Mutating a nanobody against a cyanobacterial HMA domain

The target is an HMA domain-containing protein from Cyanophyceae: MVTMTLQLKVPKMACSACVNTIAKAVQSIDPAANVEADPKTKLVKIQTVKPESAIREAIADAGYPAA

The starting nanobody, numbered sequentially along its chain, is: QVQLVESGGGPVEAGGSLRLSCAASGRTSGIYAMAWFRQAPGKEREFLSVLRWKEDSTSIADSVKGRFTMSRDPAKITVYLQMNGLKPEDTAVYYCAAQIAFIRGLAPDEENYADWGQGTQVTVSS

Here is the predicted structure of the unmutated complex.
Amino acid sequence: MVTMTLQLKVPKMACSACVNTIAKAVQSIDPAANVEADPKTKLVKIQTVKPESAIREAIADAGYPAA
Amino acid sequence: QVQLVESGGGPVEAGGSLRLSCAASGRTSGIYAMAWFRQAPGKEREFLSVLRWKEDSTSIADSVKGRFTMSRDPAKITVYLQMNGLKPEDTAVYYCAAQIAFIRGLAPDEENYADWGQGTQVTVSS
Repeated sequence: MVTMTLQLKVPKMACSACVNTIAKAVQSIDPAANVEADPKTKLVKIQTVKPESAIREAIADAGYPAA
Repeated sequence: QVQLVESGGGPVEAGGSLRLSCAASGRTSGIYAMAWFRQAPGKEREFLSVLRWKEDSTSIADSVKGRFTMSRDPAKITVYLQMNGLKPEDTAVYYCAAQIAFIRGLAPDEENYADWGQGTQVTVSS
């Protein structure tokens, strides 16, 4: 399987709790995904084997749609 | 979810030593870091140490530096807190916590940790 690195902008991500919610959503579909987030820039970097569309859907369903 | 179970607490005489363990289970492949905190009666929760899993690197709070060390079992998702030279003021509930994402630009803070154990009591008598 090929791991991809996604970089998504998540305008509603403001704090650690937001990051934890986003990370849990991503890891619910890819338990081994690595998540790095910057609440100041609103950028989330995700290393995953899942398609970008699935990751975007999971994050949006958690209340944090990516731009 | 990550489930965390602390063990190894109990009564100990001043000057003594204890080793706390924290075993992680569940969705452990996403763990970025594991940390130890403590809360003494009537006090706020205090950060003690953190181990970053990929780097196998640790940071220790100045208040316990030289007395406490953090390590991990390389074969499983388990971290330890070795506590030496214990004092009555070390009496507290000791908590293990897991961080599931790296959060850029934030200092170590309990809010960064998504999952927590129930805690283990350490009581240091004089």

The structures and the effects on binding are all computational predictions, and none has been measured in an experiment.

What does arginine in place of Asn112 do in the binder's CDR3? The mutant ranks higher and becomes the parent, the design that later mutations build on. Asparagine hydrogen-bonds to target Ser16, whereas arginine only grazes Ser16 and Asn20, so the contacts do not explain the gain.

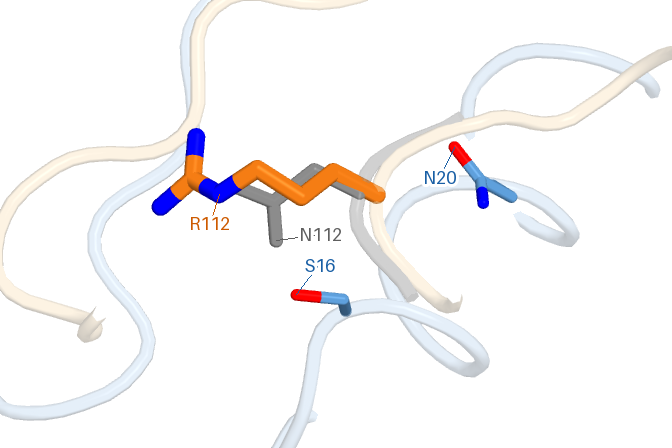
Arginine (orange) in place of Asn112 (gray), with target Ser16 and Asn20 (blue). The close-ups each come from a single predicted structure, whose polar contacts are dashed; some don't hold up in repeat predictions, and the text doesn't count them.

How does histidine in place of Arg104 in CDR3 fare? It is predicted to be neutral, and arginine stays. The salt bridge to target Glu36 becomes a hydrogen bond, while the contact with Asp38 and the backbone hydrogen bond to Ala37 survive. A polar side chain lying against these acidic residues seems to be enough.

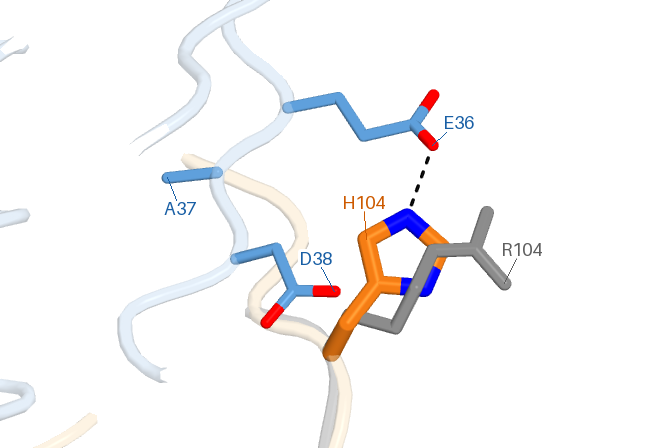
Histidine in place of Arg104, with target Glu36, Ala37 and Asp38.

What about valine in place of Ala114, also in CDR3? This mutation is predicted to stabilize the complex and is carried forward. Alanine touches target Asn20 and makes a backbone hydrogen bond to Lys24; valine rests against both helix residues. The added nonpolar surface may outweigh the loss of that bond, of binder Asp115's salt bridge to Lys24 and of binder Arg27's contact with target Ser28.

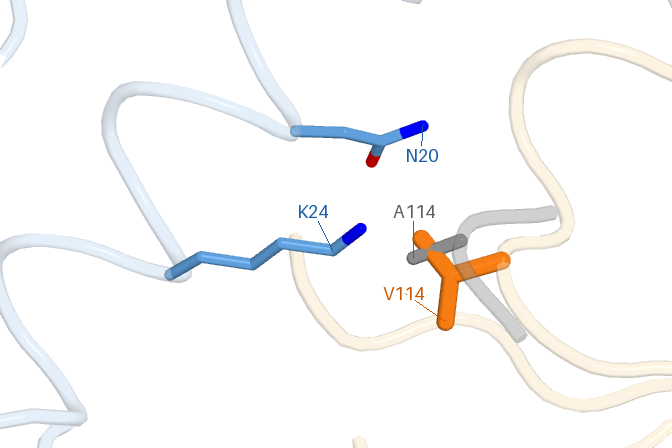
Valine in place of Ala114, with target Asn20 and Lys24.

What follows from leucine in place of Ile103 in CDR3? The mutant is expected to be a much weaker binder and is dropped. Isoleucine nestles against target Ser16, Val19 and Pro39, but leucine misses Pro39. Since the two are isomers, the position of the branch probably matters more than size.

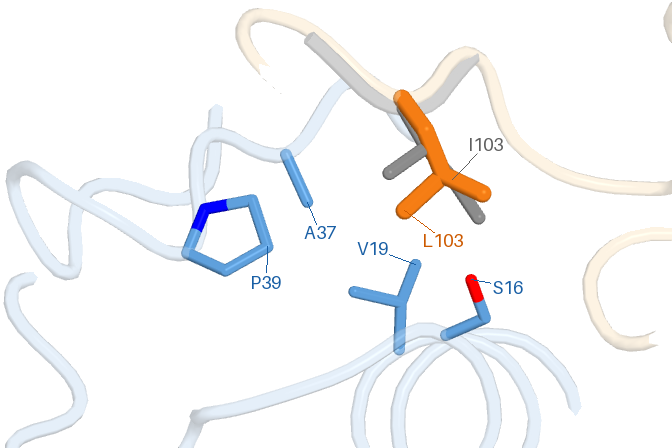
Leucine in place of Ile103, with target Ser16, Val19, Ala37 and Pro39.

How does aspartate in place of Glu111 in CDR3 compare? It is predicted to be tolerated without a gain, so the parent stands. Both residues hydrogen-bond to target Asn20 through their backbone, which a shorter side chain can leave intact. A new hydrogen bond from binder Lys54 to target Asn34 brings no net advantage.

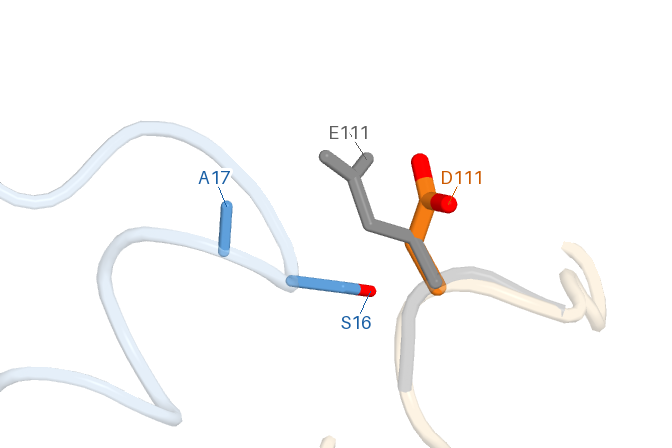
Aspartate in place of Glu111, with target Ser16 and Ala17.

In CDR1, what is the effect of tryptophan in place of Ser29? The mutant ranks lower and is set aside. Tryptophan keeps the hydrogen bond to the backbone of target Pro31, but leans on that proline instead of Ala32. The large ring may sit awkwardly against this target loop.

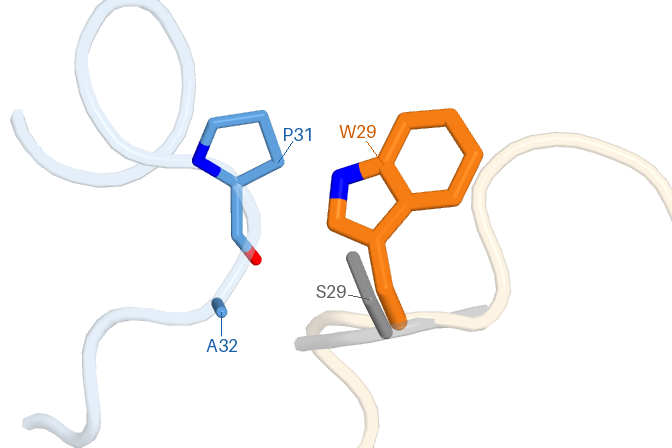
Tryptophan in place of Ser29, with target Pro31 and Ala32.

Back in CDR3, what happens with methionine in place of Ala101? It is predicted to be highly damaging, and alanine stays. The alanine sits against Val35 on a target strand, whereas the mutant cannot be placed reliably on the target. A likely reason is that the space fits little more than a methyl group.

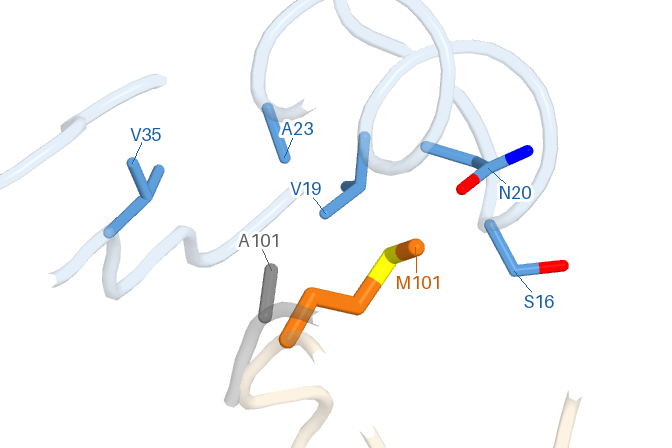
Methionine in place of Ala101, with target Ser16, Val19, Asn20, Ala23 and Val35.

One residue along, what does alanine in place of Phe102 do? The mutation is predicted to be beneficial, and the mutant becomes the parent. Like phenylalanine, alanine touches target Glu36 and pairs its backbone with Val35 and Ala37, so the ring appears dispensable. Binder Arg104 now also lies against Glu36, and binder Glu111 against target Ser16, suggesting that the loop settles closer.

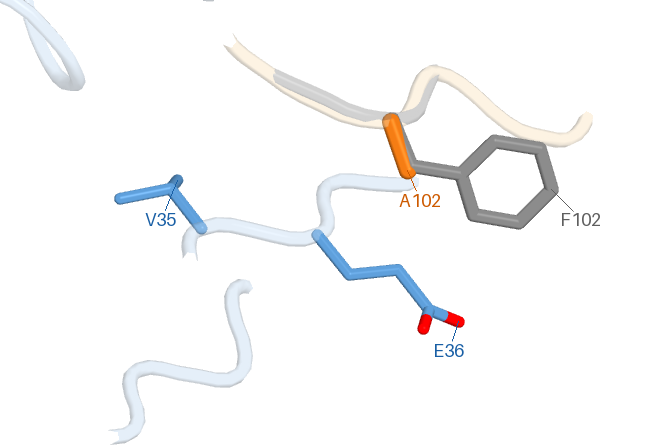
Alanine in place of Phe102, with target Val35 and Glu36.

Where does glutamine in place of Ser29 leave the design? It ranks about level with the parent and is not kept. Serine's hydrogen bond to the target Pro31 backbone is lost, but glutamine touches both Pro31 and Ala32. A flexible side chain seems to find room here.

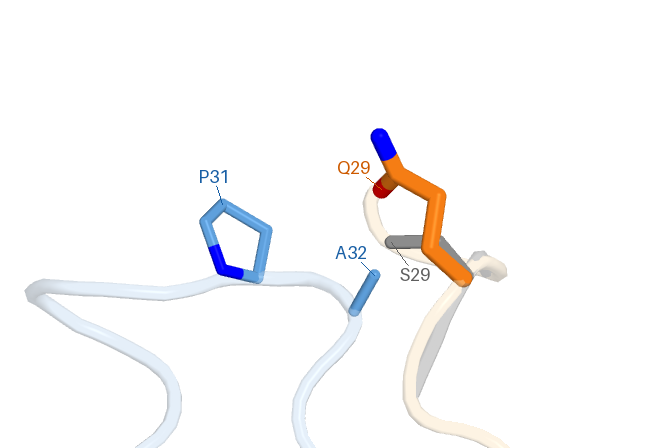
Glutamine in place of Ser29, with target Pro31 and Ala32.

What is the result of aspartate in place of Gly105 in CDR3? It is predicted to destabilize the complex severely and is discarded. Glycine just brushes target Asp38 and Lys40, and aspartate finds no lasting contact. Binder Leu106 also loses target Cys15 and Pro39, and binder Asp109 loses its hydrogen bond to Ser16. This spread suggests that a side chain here distorts the loop.

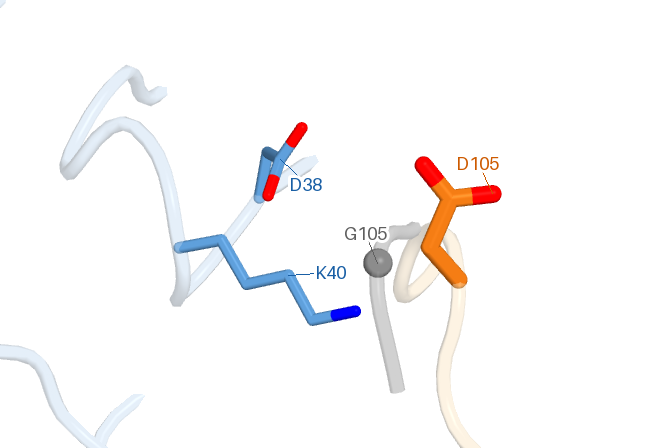
Aspartate in place of Gly105, with target Asp38 and Lys40.

And isoleucine in place of Gly105? This mutant ranks far lower, so glycine remains. The light contact with target Asp38 and Lys40 gives way to a model with no dependable binding arrangement. With both a charged and a nonpolar replacement faring badly, glycine's small size or backbone freedom is the likelier requirement.

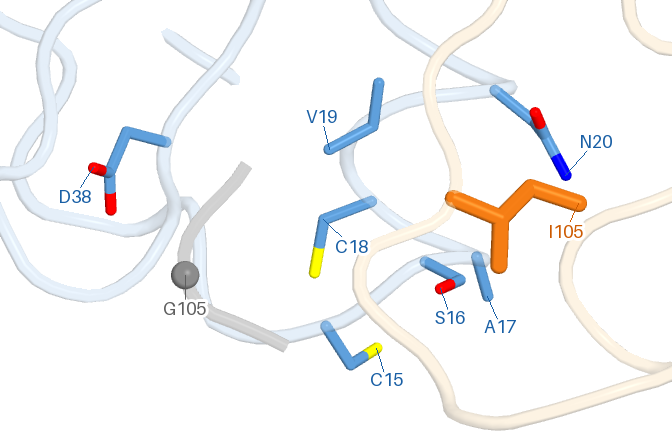
Isoleucine in place of Gly105, laid onto the parent's pose, with target Cys15 through Asn20 and Asp38.

What comes of tyrosine in place of Arg112? It is predicted to be strongly deleterious, and arginine is retained. Tyrosine presses on target Ser16, which arginine only skims, while binder Asp109 and Glu111 lose their contacts with that serine. Binder Arg27 also loses its hydrogen bond to the backbone of target Gln27. The rigid ring may displace its neighbors where a flexible chain does not.

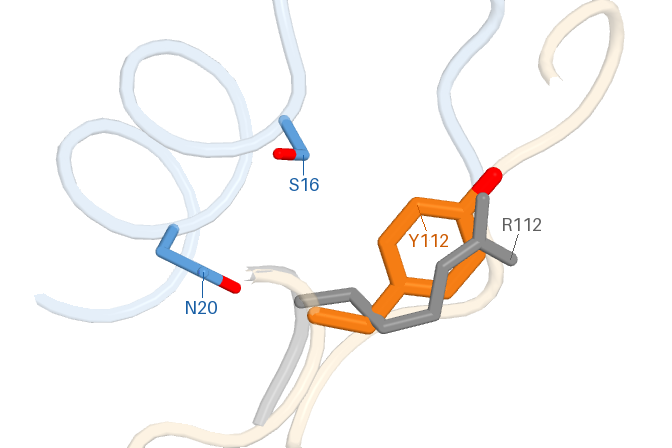
Tyrosine in place of Arg112, with target Ser16 and Asn20.

How does tryptophan in place of Leu106 in CDR3 turn out? A much weaker binder is expected, and the parent is unchanged. Leucine lies against target Cys15 and Pro39, but tryptophan holds no consistent contact, and binder Glu111 comes away from target Ser16 and Ala17. The indole is probably too bulky for this nonpolar patch.

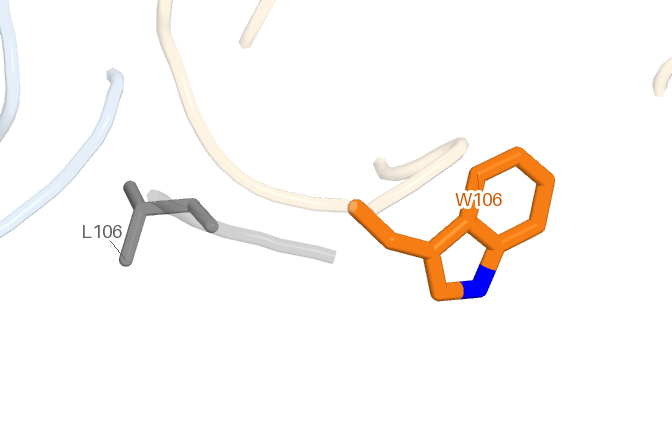
Tryptophan in place of Leu106, with the parent laid onto the new pose and no target residue near enough to draw.

What does glycine in place of Arg104 do? The mutant ranks far lower and is dropped. The backbone hydrogen bond to target Ala37 persists, but the salt bridge and the packing against Glu36 and Asp38 vanish, as do binder Glu111's contacts with target Ser16 and Ala17. Given the histidine result, the position seems to need a side chain that covers these acidic residues, and glycine may also loosen the loop.

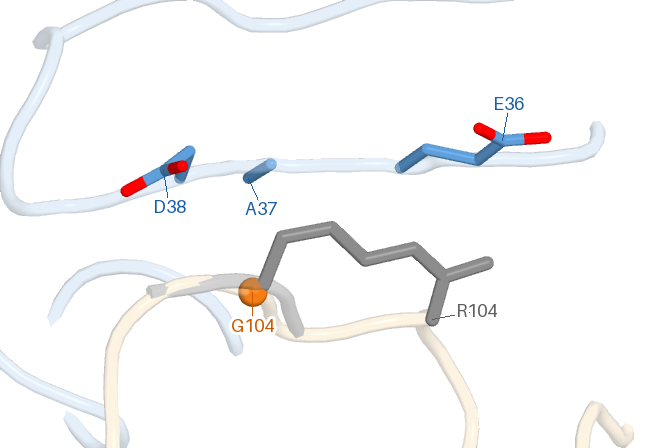
Glycine in place of Arg104, with target Glu36, Ala37 and Asp38.

In CDR1, how does asparagine in place of Arg27 compare? The mutation is predicted to be neutral and is not adopted. Arginine hydrogen-bonds to the backbone of target Gln27, while asparagine makes no persistent contact. That bond apparently contributes little.

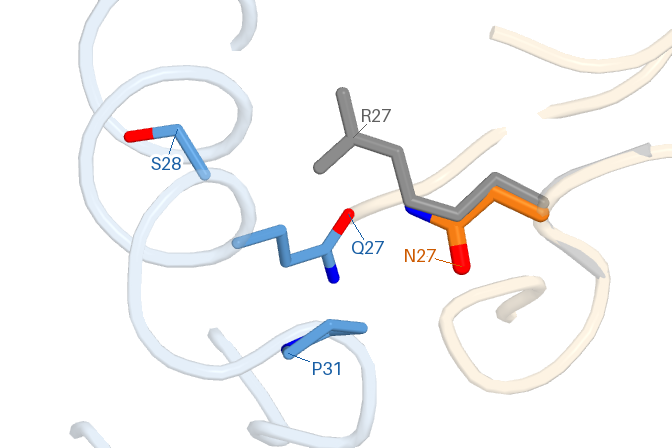
Asparagine in place of binder Arg27, with target Gln27, Ser28 and Pro31.

What happens with proline in place of Ala101? It is predicted to be very damaging, so alanine is kept. Alanine rests on target Val35, but the proline mutant has no well-defined position on the target. As with methionine, crowding is plausible, and proline may also bend the backbone next to where it pairs with the target strand.

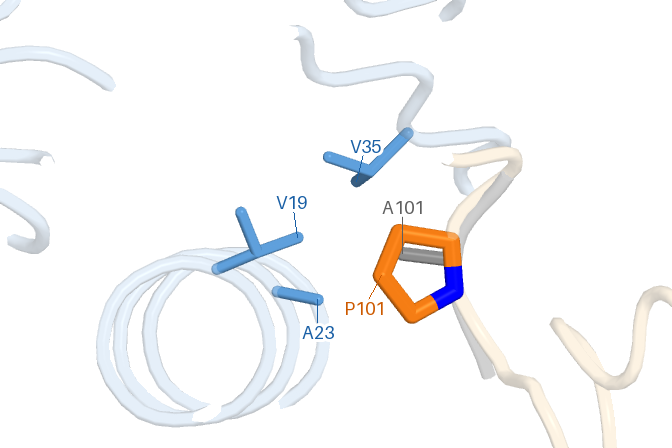
Proline in place of Ala101, with target Val19, Ala23 and Val35.

What is the effect of alanine in place of Ser29? It is predicted to be tolerated, with no gain, and serine stays. Alanine keeps the contact with target Ala32 and gives up the hydrogen bond to Pro31. As the glutamine mutant also suggests, that bond seems optional.

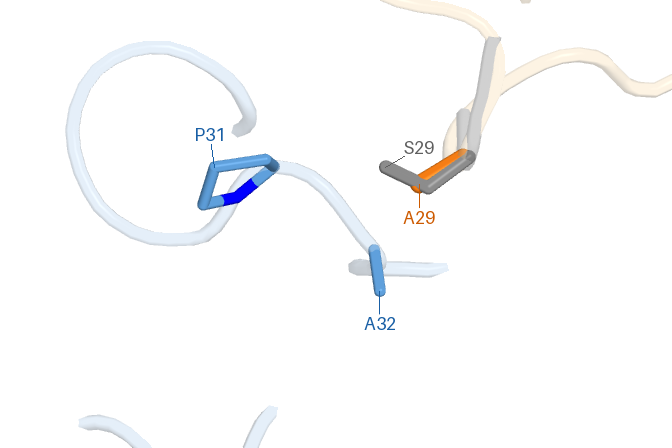
Alanine in place of Ser29, with target Pro31 and Ala32.

The best design carries arginine in place of Asn112, valine in place of Ala114 and alanine in place of Phe102. It ranks far higher than the starting nanobody, and its interface is modeled with confidence.

Its sequence is: QVQLVESGGGPVEAGGSLRLSCAASGRTSGIYAMAWFRQAPGKEREFLSVLRWKEDSTSIADSVKGRFTMSRDPAKITVYLQMNGLKPEDTAVYYCAAQIAAIRGLAPDEERYVDWGQGTQVTVSS

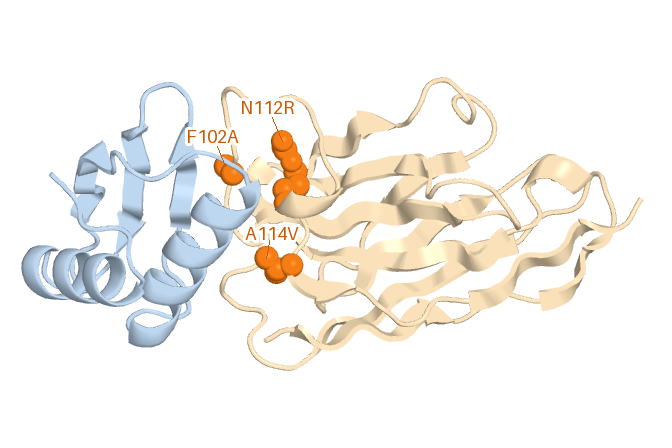
The final complex, with the target in pale blue, the binder in pale orange and the mutated side chains as orange spheres.

The predictions favor a binder whose CDR3 pairs its backbone with target Val35 and Ala37, through positions 102 and 104, while also covering the neighboring helix. Along this stretch, they favor alanine at 101 against target Val35, alanine over phenylalanine at 102, and isoleucine at 103 against target Ser16, Val19 and Pro39. Position 104 suits arginine or histidine against target Glu36 and Asp38, followed by glycine at 105 and leucine at 106 against target Cys15 and Pro39.

On the helix side, valine is favored at binder position 114, against target Asn20 and Lys24, and arginine at 112, while either acidic residue serves at 111. Binder Ile100 and Asp109 also contact the helix, but their preferences are untested. CDR1 is more forgiving, accepting arginine or asparagine at 27 and serine, alanine or glutamine at 29.

The predictions argue against methionine or proline at 101, leucine at 103, glycine at 104, aspartate or isoleucine at 105, and large aromatic rings at 29, 106 and 112. Overall, this target appears to reward a closely fitting CDR3 more than added bulk.